The target is CheW from Bacillaceae, a chemotaxis protein that couples chemoreceptors to the kinase CheA. The site is a hydrophobic patch formed by strands, a helix and neighbouring loops, with charged and polar residues around its rim.

Target sequence: MSTNSRMIIFKIANEEYAIDINQVQSIERMQPVTAMPNTSAALIGVTNIRGKVMPLFDLRIILSALPKENNDDTRIILVEFQGKSMGIVVDEANEVLEISHDNIQKPSFTVESDTFIKGVATLEKRLLILIDIEKLITNENVKGDMEHLQSFINEELPSN

The starting design is a helical minibinder of 75 residues: PTRAERIERRLSRRHQDLFRFAASLSDKNEEAFERLMDRLERILDASGDDVFDARTRRQLTDAFLDFFEEVERSQ

Predicted complex (target, then binder):
Amino acid sequence: MSTNSRMIIFKIANEEYAIDINQVQSIERMQPVTAMPNTSAALIGVTNIRGKVMPLFDLRIILSALPKENNDDTRIILVEFQGKSMGIVVDEANEVLEISHDNIQKPSFTVESDTFIKGVATLEKRLLILIDIEKLITNENVKGDMEHLQSFINEELPSN
Amino acid sequence: PTRAERIERRLSRRHQDLFRFAASLSDKNEEAFERLMDRLERILDASGDDVFDARTRRQLTDAFLDFFEEVERSQ
């Protein structure tokens, strides 16, 4: 018996991506952003979502897509893994699909790569690229930005 | 550089990642991977090296979709 996962489907440059809904805290419209100095281009800054300050990363830059100006469709996907939270900005996020694990093609387990692709599903003539959030959060560039962020929050954005 | 490496260098970063993923499955259906490379070369030759418009991106997505569907059917 196959197992199924419920996935949030999002788009970057009209290509479809998927993330396991269990890794998603929420999907938000764009919020005011406080810019951080001296970070990678992918780190937009910090934002306050329902009283919680968190970093925002532009997934469109992380995946080497051409940046797009934000509009009414732009969304922040809030993700959590092992107590770490961040917001990832995407062009739109408007669908949930249930995907059988039997329909997910995975790479060779021996491939060591910087890719954030965990698998691919081909459903109803759609190519869905499953994103590896663990690699995204633990990537060296993101990790360095997260450490810089904590110092910035402690020194520049004290709680009221 | 190998044929695969030449194709990869011409793709944008996210399509490079997808191509590497496809290459990791090439031993499951070598003919499908050869057809993928043929098709990618034709698309890239027609579109030029540095700019992807919406039509080119759709053609690339369709090429990868066909490859992954062929691999799935051969399993």

All structures and binding outcomes here are computed predictions, not measurements. Each mutant is made from the working design, the best so far, and compared with it.

## Mutant 1

H15->Y/L18->F has a clear predicted consequence for complex formation: a large loss. In the starting design, H15 hydrogen-bonds to target E15, and L18 rests against target I117 and I129. The larger rings may not fit, but the mutant cannot be placed reliably, and neither change can be blamed alone.

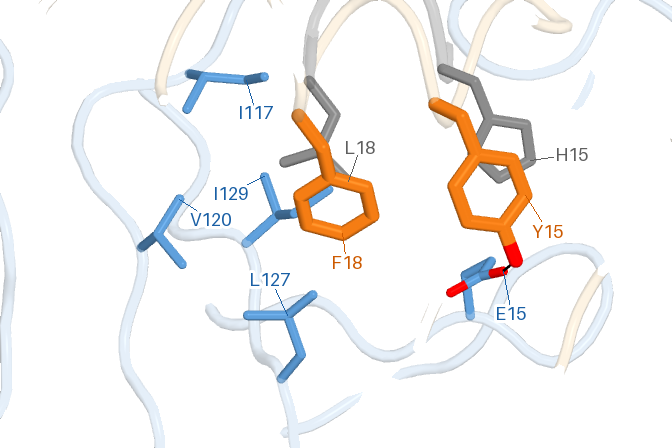
H15->Y/L18->F near target E15, I117 and I129, with old side chains gray, new ones orange and target residues blue. Here and below, any dashes link polar atoms that lie close in one sampled model; the discussion ignores those that don't recur across predictions.

## Mutant 2

The L65->R mutant, modelled with the target, is seemingly a stronger binder and becomes the working design. Leucine lies against target T122, K125 and L127. Arginine trades T122 for target R126 and hydrogen-bonds to the K125 backbone. That bond may help, although binder R14 loses its backbone bond to target L63.

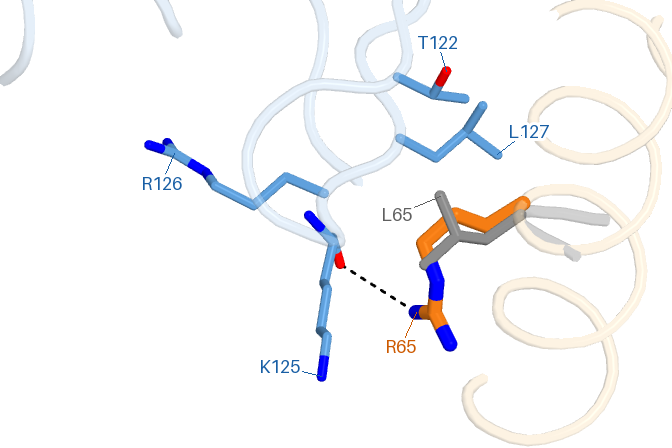
L65->R beside target T122, K125, R126 and L127.

## Mutant 3

What R14->P/Q16->R does to predicted binding is strengthen it, and both changes are carried forward. Proline still touches target E15 but gives up the salt bridge, which binder R57 now makes. Binder R13 gains contact with target F116, and binder A54 a backbone hydrogen bond to target N14. Position 16 has no lasting contact before or after. Proline may settle the start of binder helix 2, but the pair's effects are not separated.

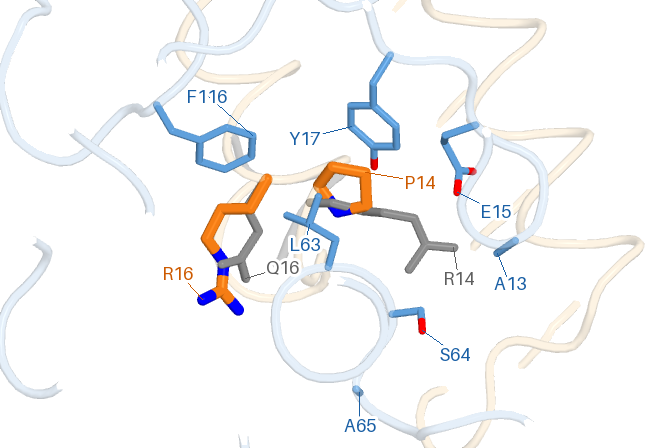
R14->P/Q16->R with target E15, Y17, L63 and F116.

## Mutant 4

For L18->S, the expected consequence is a large loss in binding, and no reliable complex emerges. Small, polar serine presumably cannot cover target I117 and I129 as leucine does.

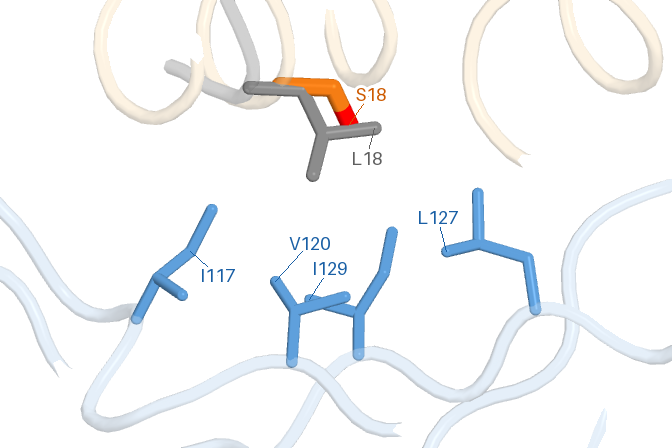
L18->S facing target I117, V120, L127 and I129.

## Mutant 5

The P14->V mutant is, as modelled, seemingly a much weaker binder. Proline sits against target E15, whereas the valine mutant's placement is uncertain. The residues are similar in size, so proline's constraint on the backbone may be what matters.

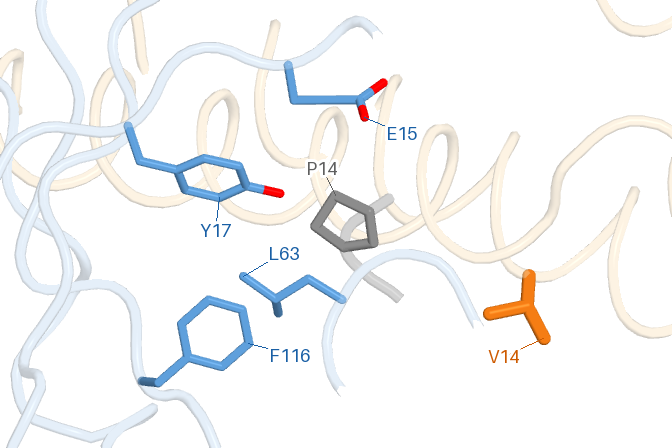
P14->V laid onto the earlier design's pose, near target E15, Y17, L63 and F116.

## Mutant 6

What L18->V/L25->G does to computed binding is weaken it greatly. Valine keeps target I129 but no longer reaches I117. Binder L25 only grazes target Q105 and K106, and glycine makes no lasting contact. A shorter side chain at 18 and a more flexible helix at 25 could both contribute.

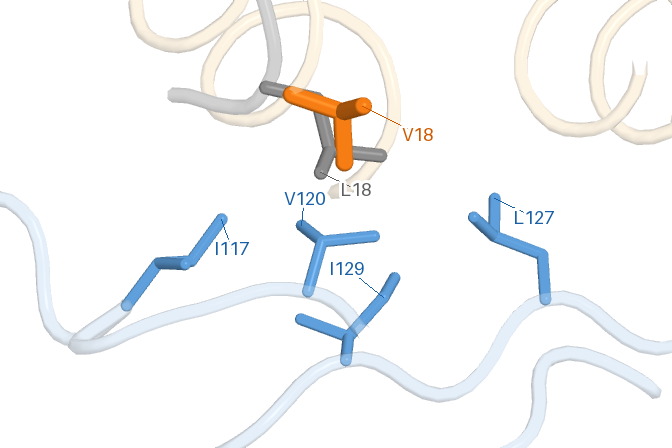
L18->V with target I117, V120, L127 and I129.

## Mutant 7

L18->I brings a predicted loss in complex formation. Like valine, isoleucine holds target I129 and lets go of I117, and binder R57 also loses its salt bridge to target E15. Isoleucine matches leucine in size but branches nearer the backbone, which suggests that shape counts here as well as hydrophobicity.

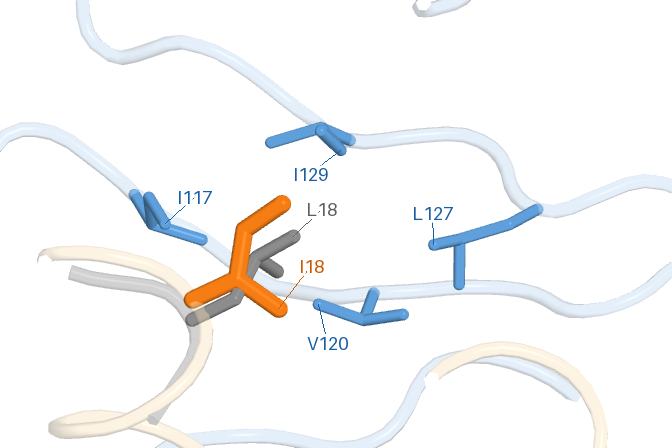
L18->I beside target I117, V120, L127 and I129.

## Mutant 8

Modelled in the complex, R13->K/A54->P seems about the same as a binder, and is not kept. Lysine retains arginine's contacts with target L63 and F116 and adds I62. Position 54 bonds to target N14 through its backbone with either residue, which may explain the tolerance there.

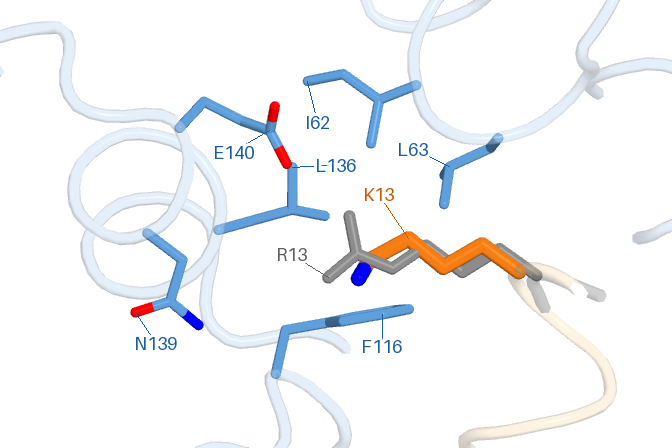
R13->K near target I62, L63 and F116.

## Mutant 9

What R57->E does to predicted binding is weaken it. Arginine forms a salt bridge with target E15 and a hydrogen bond to the backbone of target L63. Glutamate makes neither and only brushes the surface, plausibly because E15 repels its negative charge.

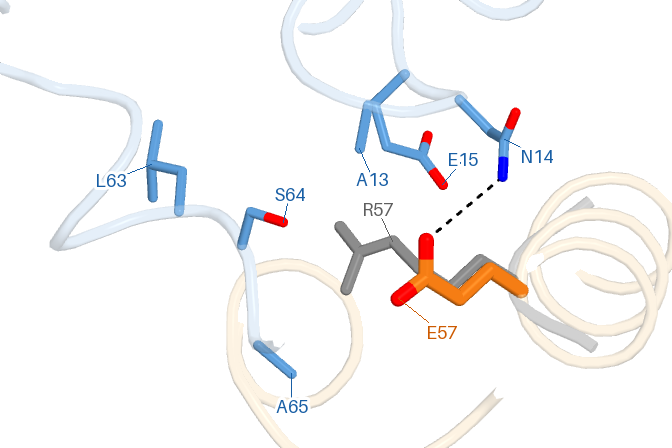
R57->E with target N14, E15, L63 and A65.

## Mutant 10

The computed consequence of R58->I/R65->Q is a loss in binding. Isoleucine settles against target N14, which R58 hardly reaches, but binder A54 loses its bond to that residue. Glutamine keeps arginine's contacts with target K125, R126 and L127. Both changes remove positive charge, and this mutant alone cannot apportion the loss.

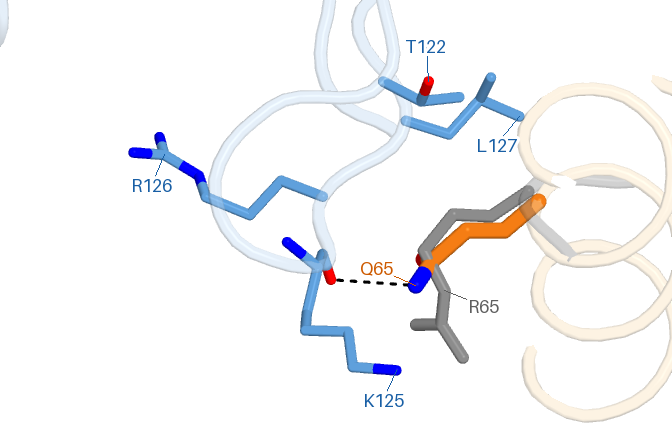
R65->Q beside target T122, K125, R126 and L127.

## Mutant 11

The modelled F21->W/R57->N mutant appears to be a weaker binder. Tryptophan meets the same target residues as phenylalanine: Q105, K106, P107, I117, G119 and V120. Asparagine loses arginine's bonds to target E15 and L63, while binder L18 slips off target I129. The missing salt bridge, a shift caused by the bigger ring, or both could be responsible.

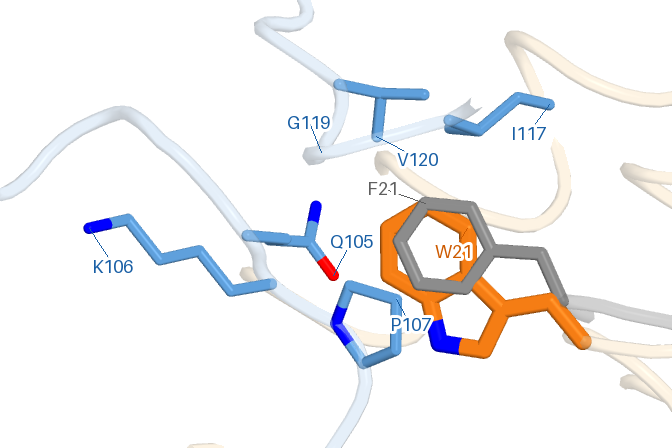
F21->W among target Q105, K106, P107, I117, G119 and V120.

## Mutant 12

What R65->L does to predicted binding is leave it about as is, so R65 stays. The restored leucine regains target T122 and gives up the bond to the target K125 backbone. Arginine's earlier advantage may therefore depend on context, as it is not evident with binder P14 and R16 present.

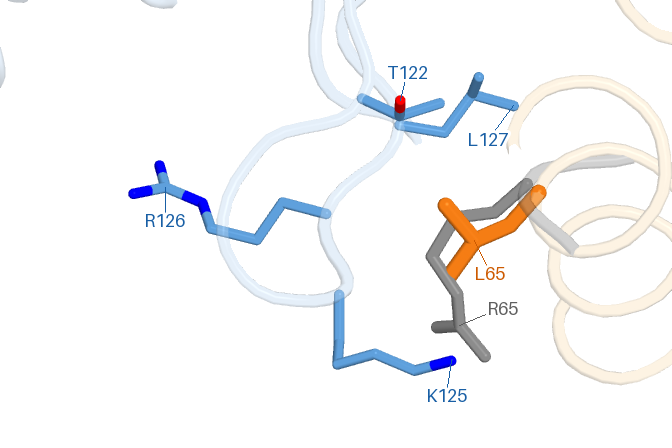
R65->L with target T122, K125, R126 and L127.

## Mutant 13

For F21->N/L25->P, the predicted consequence is a large loss, with no dependable placement on the target. Asparagine probably cannot replace the broad contact of the F21 ring around target P107, I117 and V120. L25 contributes little contact, but proline there could distort binder helix 2.

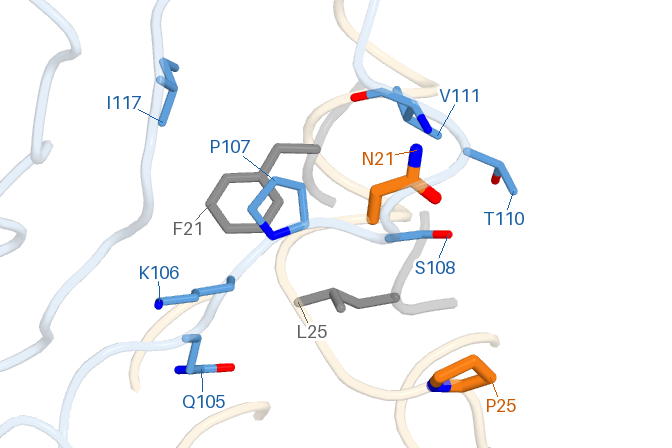
F21->N/L25->P laid onto the earlier design's pose, near target Q105, K106, P107 and I117.

## Mutant 14

R65->Q, modelled on its own, seemingly gives a weaker binder. Glutamine still touches target K125, R126 and L127 and bonds to the K125 backbone, so its own contacts do not explain the result. Elsewhere, binder A54 and F68 lose backbone bonds to target N14 and Q105, hinting at a shift of helix 4.

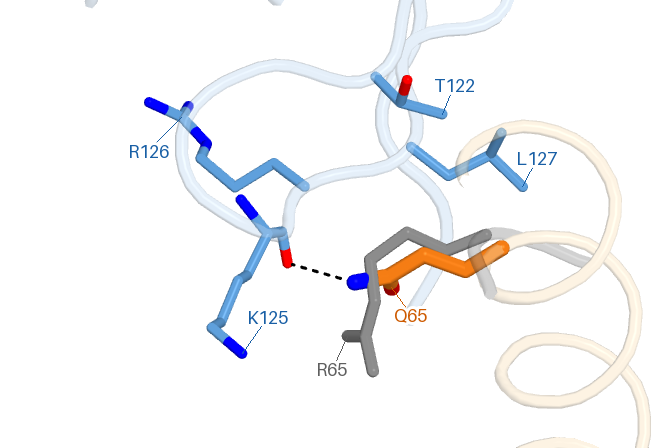
R65->Q near target T122, K125, R126 and L127.

## Mutant 15

What F64->L/R65->H does to expected binding is weaken it. Position 64 only skims target L127 with either residue. Histidine adds contact with target T122 and bonds to the backbone of target E124 instead of K125, while binder R13 and D17 leave target F116. Either change might alter how the helices sit.

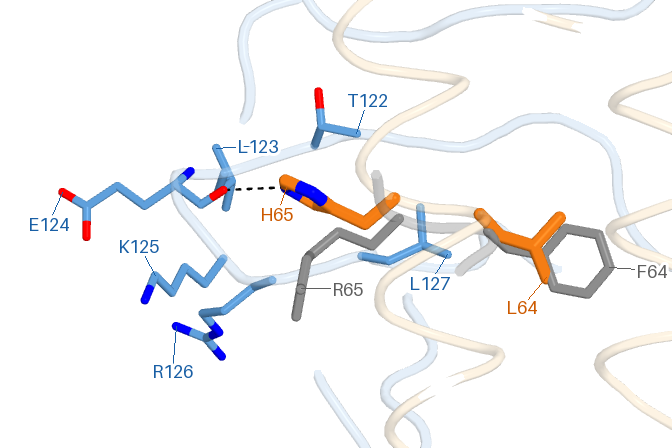
F64->L/R65->H with target T122, E124, K125 and L127.

## Mutant 16

P14->W/F64->I comes with a large predicted loss in complex formation. Tryptophan exchanges proline's contact with target E15 for Y17, L63, I117 and I129, and isoleucine loses the faint contact with target L127. Binder H15 and A54 lose their bonds to target E15 and N14. The added bulk may displace these polar links, though the change at 64 could also disturb the binder's fold.

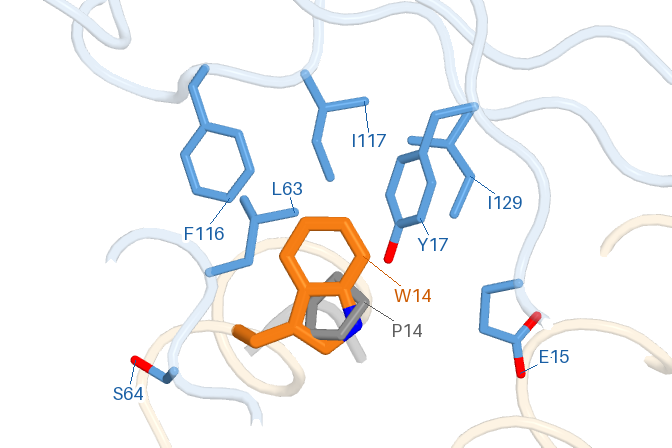
P14->W among target E15, Y17, L63, I117 and I129.

## Mutant 17

The L18->M/R65->E mutant, modelled with the target, looks a far weaker binder. Methionine keeps target I129 but moves from I117 to L127. Glutamate bonds to the backbone of target R126 instead of K125. Losing I117 echoes the valine and isoleucine mutants at binder position 18, but the charge reversal may contribute too.

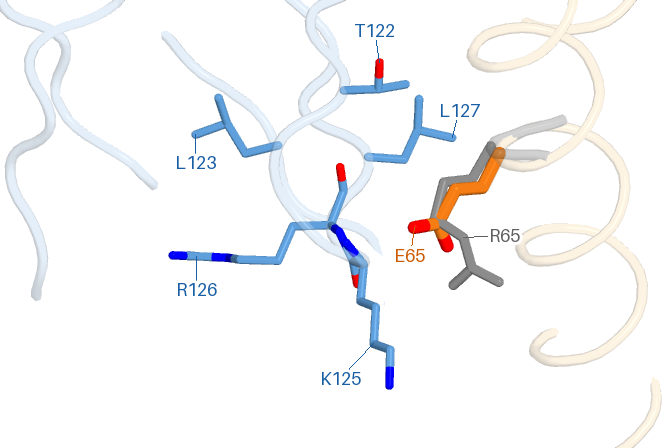
R65->E beside target T122, K125, R126 and L127.

## The resulting design

The best design is mutant 3, which carries R14->P/Q16->R/L65->R relative to the start. It is predicted to bind far better than the starting design, with a confidently modelled interface.

Final sequence: PTRAERIERRLSRPHRDLFRFAASLSDKNEEAFERLMDRLERILDASGDDVFDARTRRQLTDAFRDFFEEVERSQ

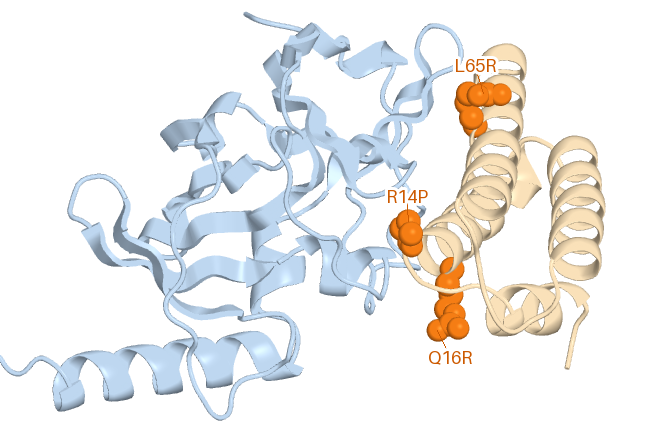
The whole final complex, with the target pale blue, the binder pale orange and side chains that differ from the start as orange spheres.

The predictions favor a closely fitted hydrophobic centre on binder helix 2. Leucine at 18 spans target I117 and I129, and every mutant replacing it fares worse. F21 covers the patch around target P107 and V120, though its replacements appear only alongside other changes. Proline is preferred at 14, near the start of that helix.

Around this centre, they favor polar partners for the rim. Binder H15, R57 and T61 all engage target E15, with a long, positive side chain preferred at 57. Binder E69 pairs with target K125, binder E72 bonds to target T122, and binder F68 rests on target V120. At 65, arginine and leucine serve about equally in the final design, and lysine at 13 with proline at 54 is tolerated.

The predictions argue against small, polar or beta-branched residues at 18, valine at 14, a negative charge at 57 and glutamine at 65. On the weaker evidence of paired changes, they also favor avoiding tryptophan at 14, replacements for F21 or F64, and glycine or proline at 25.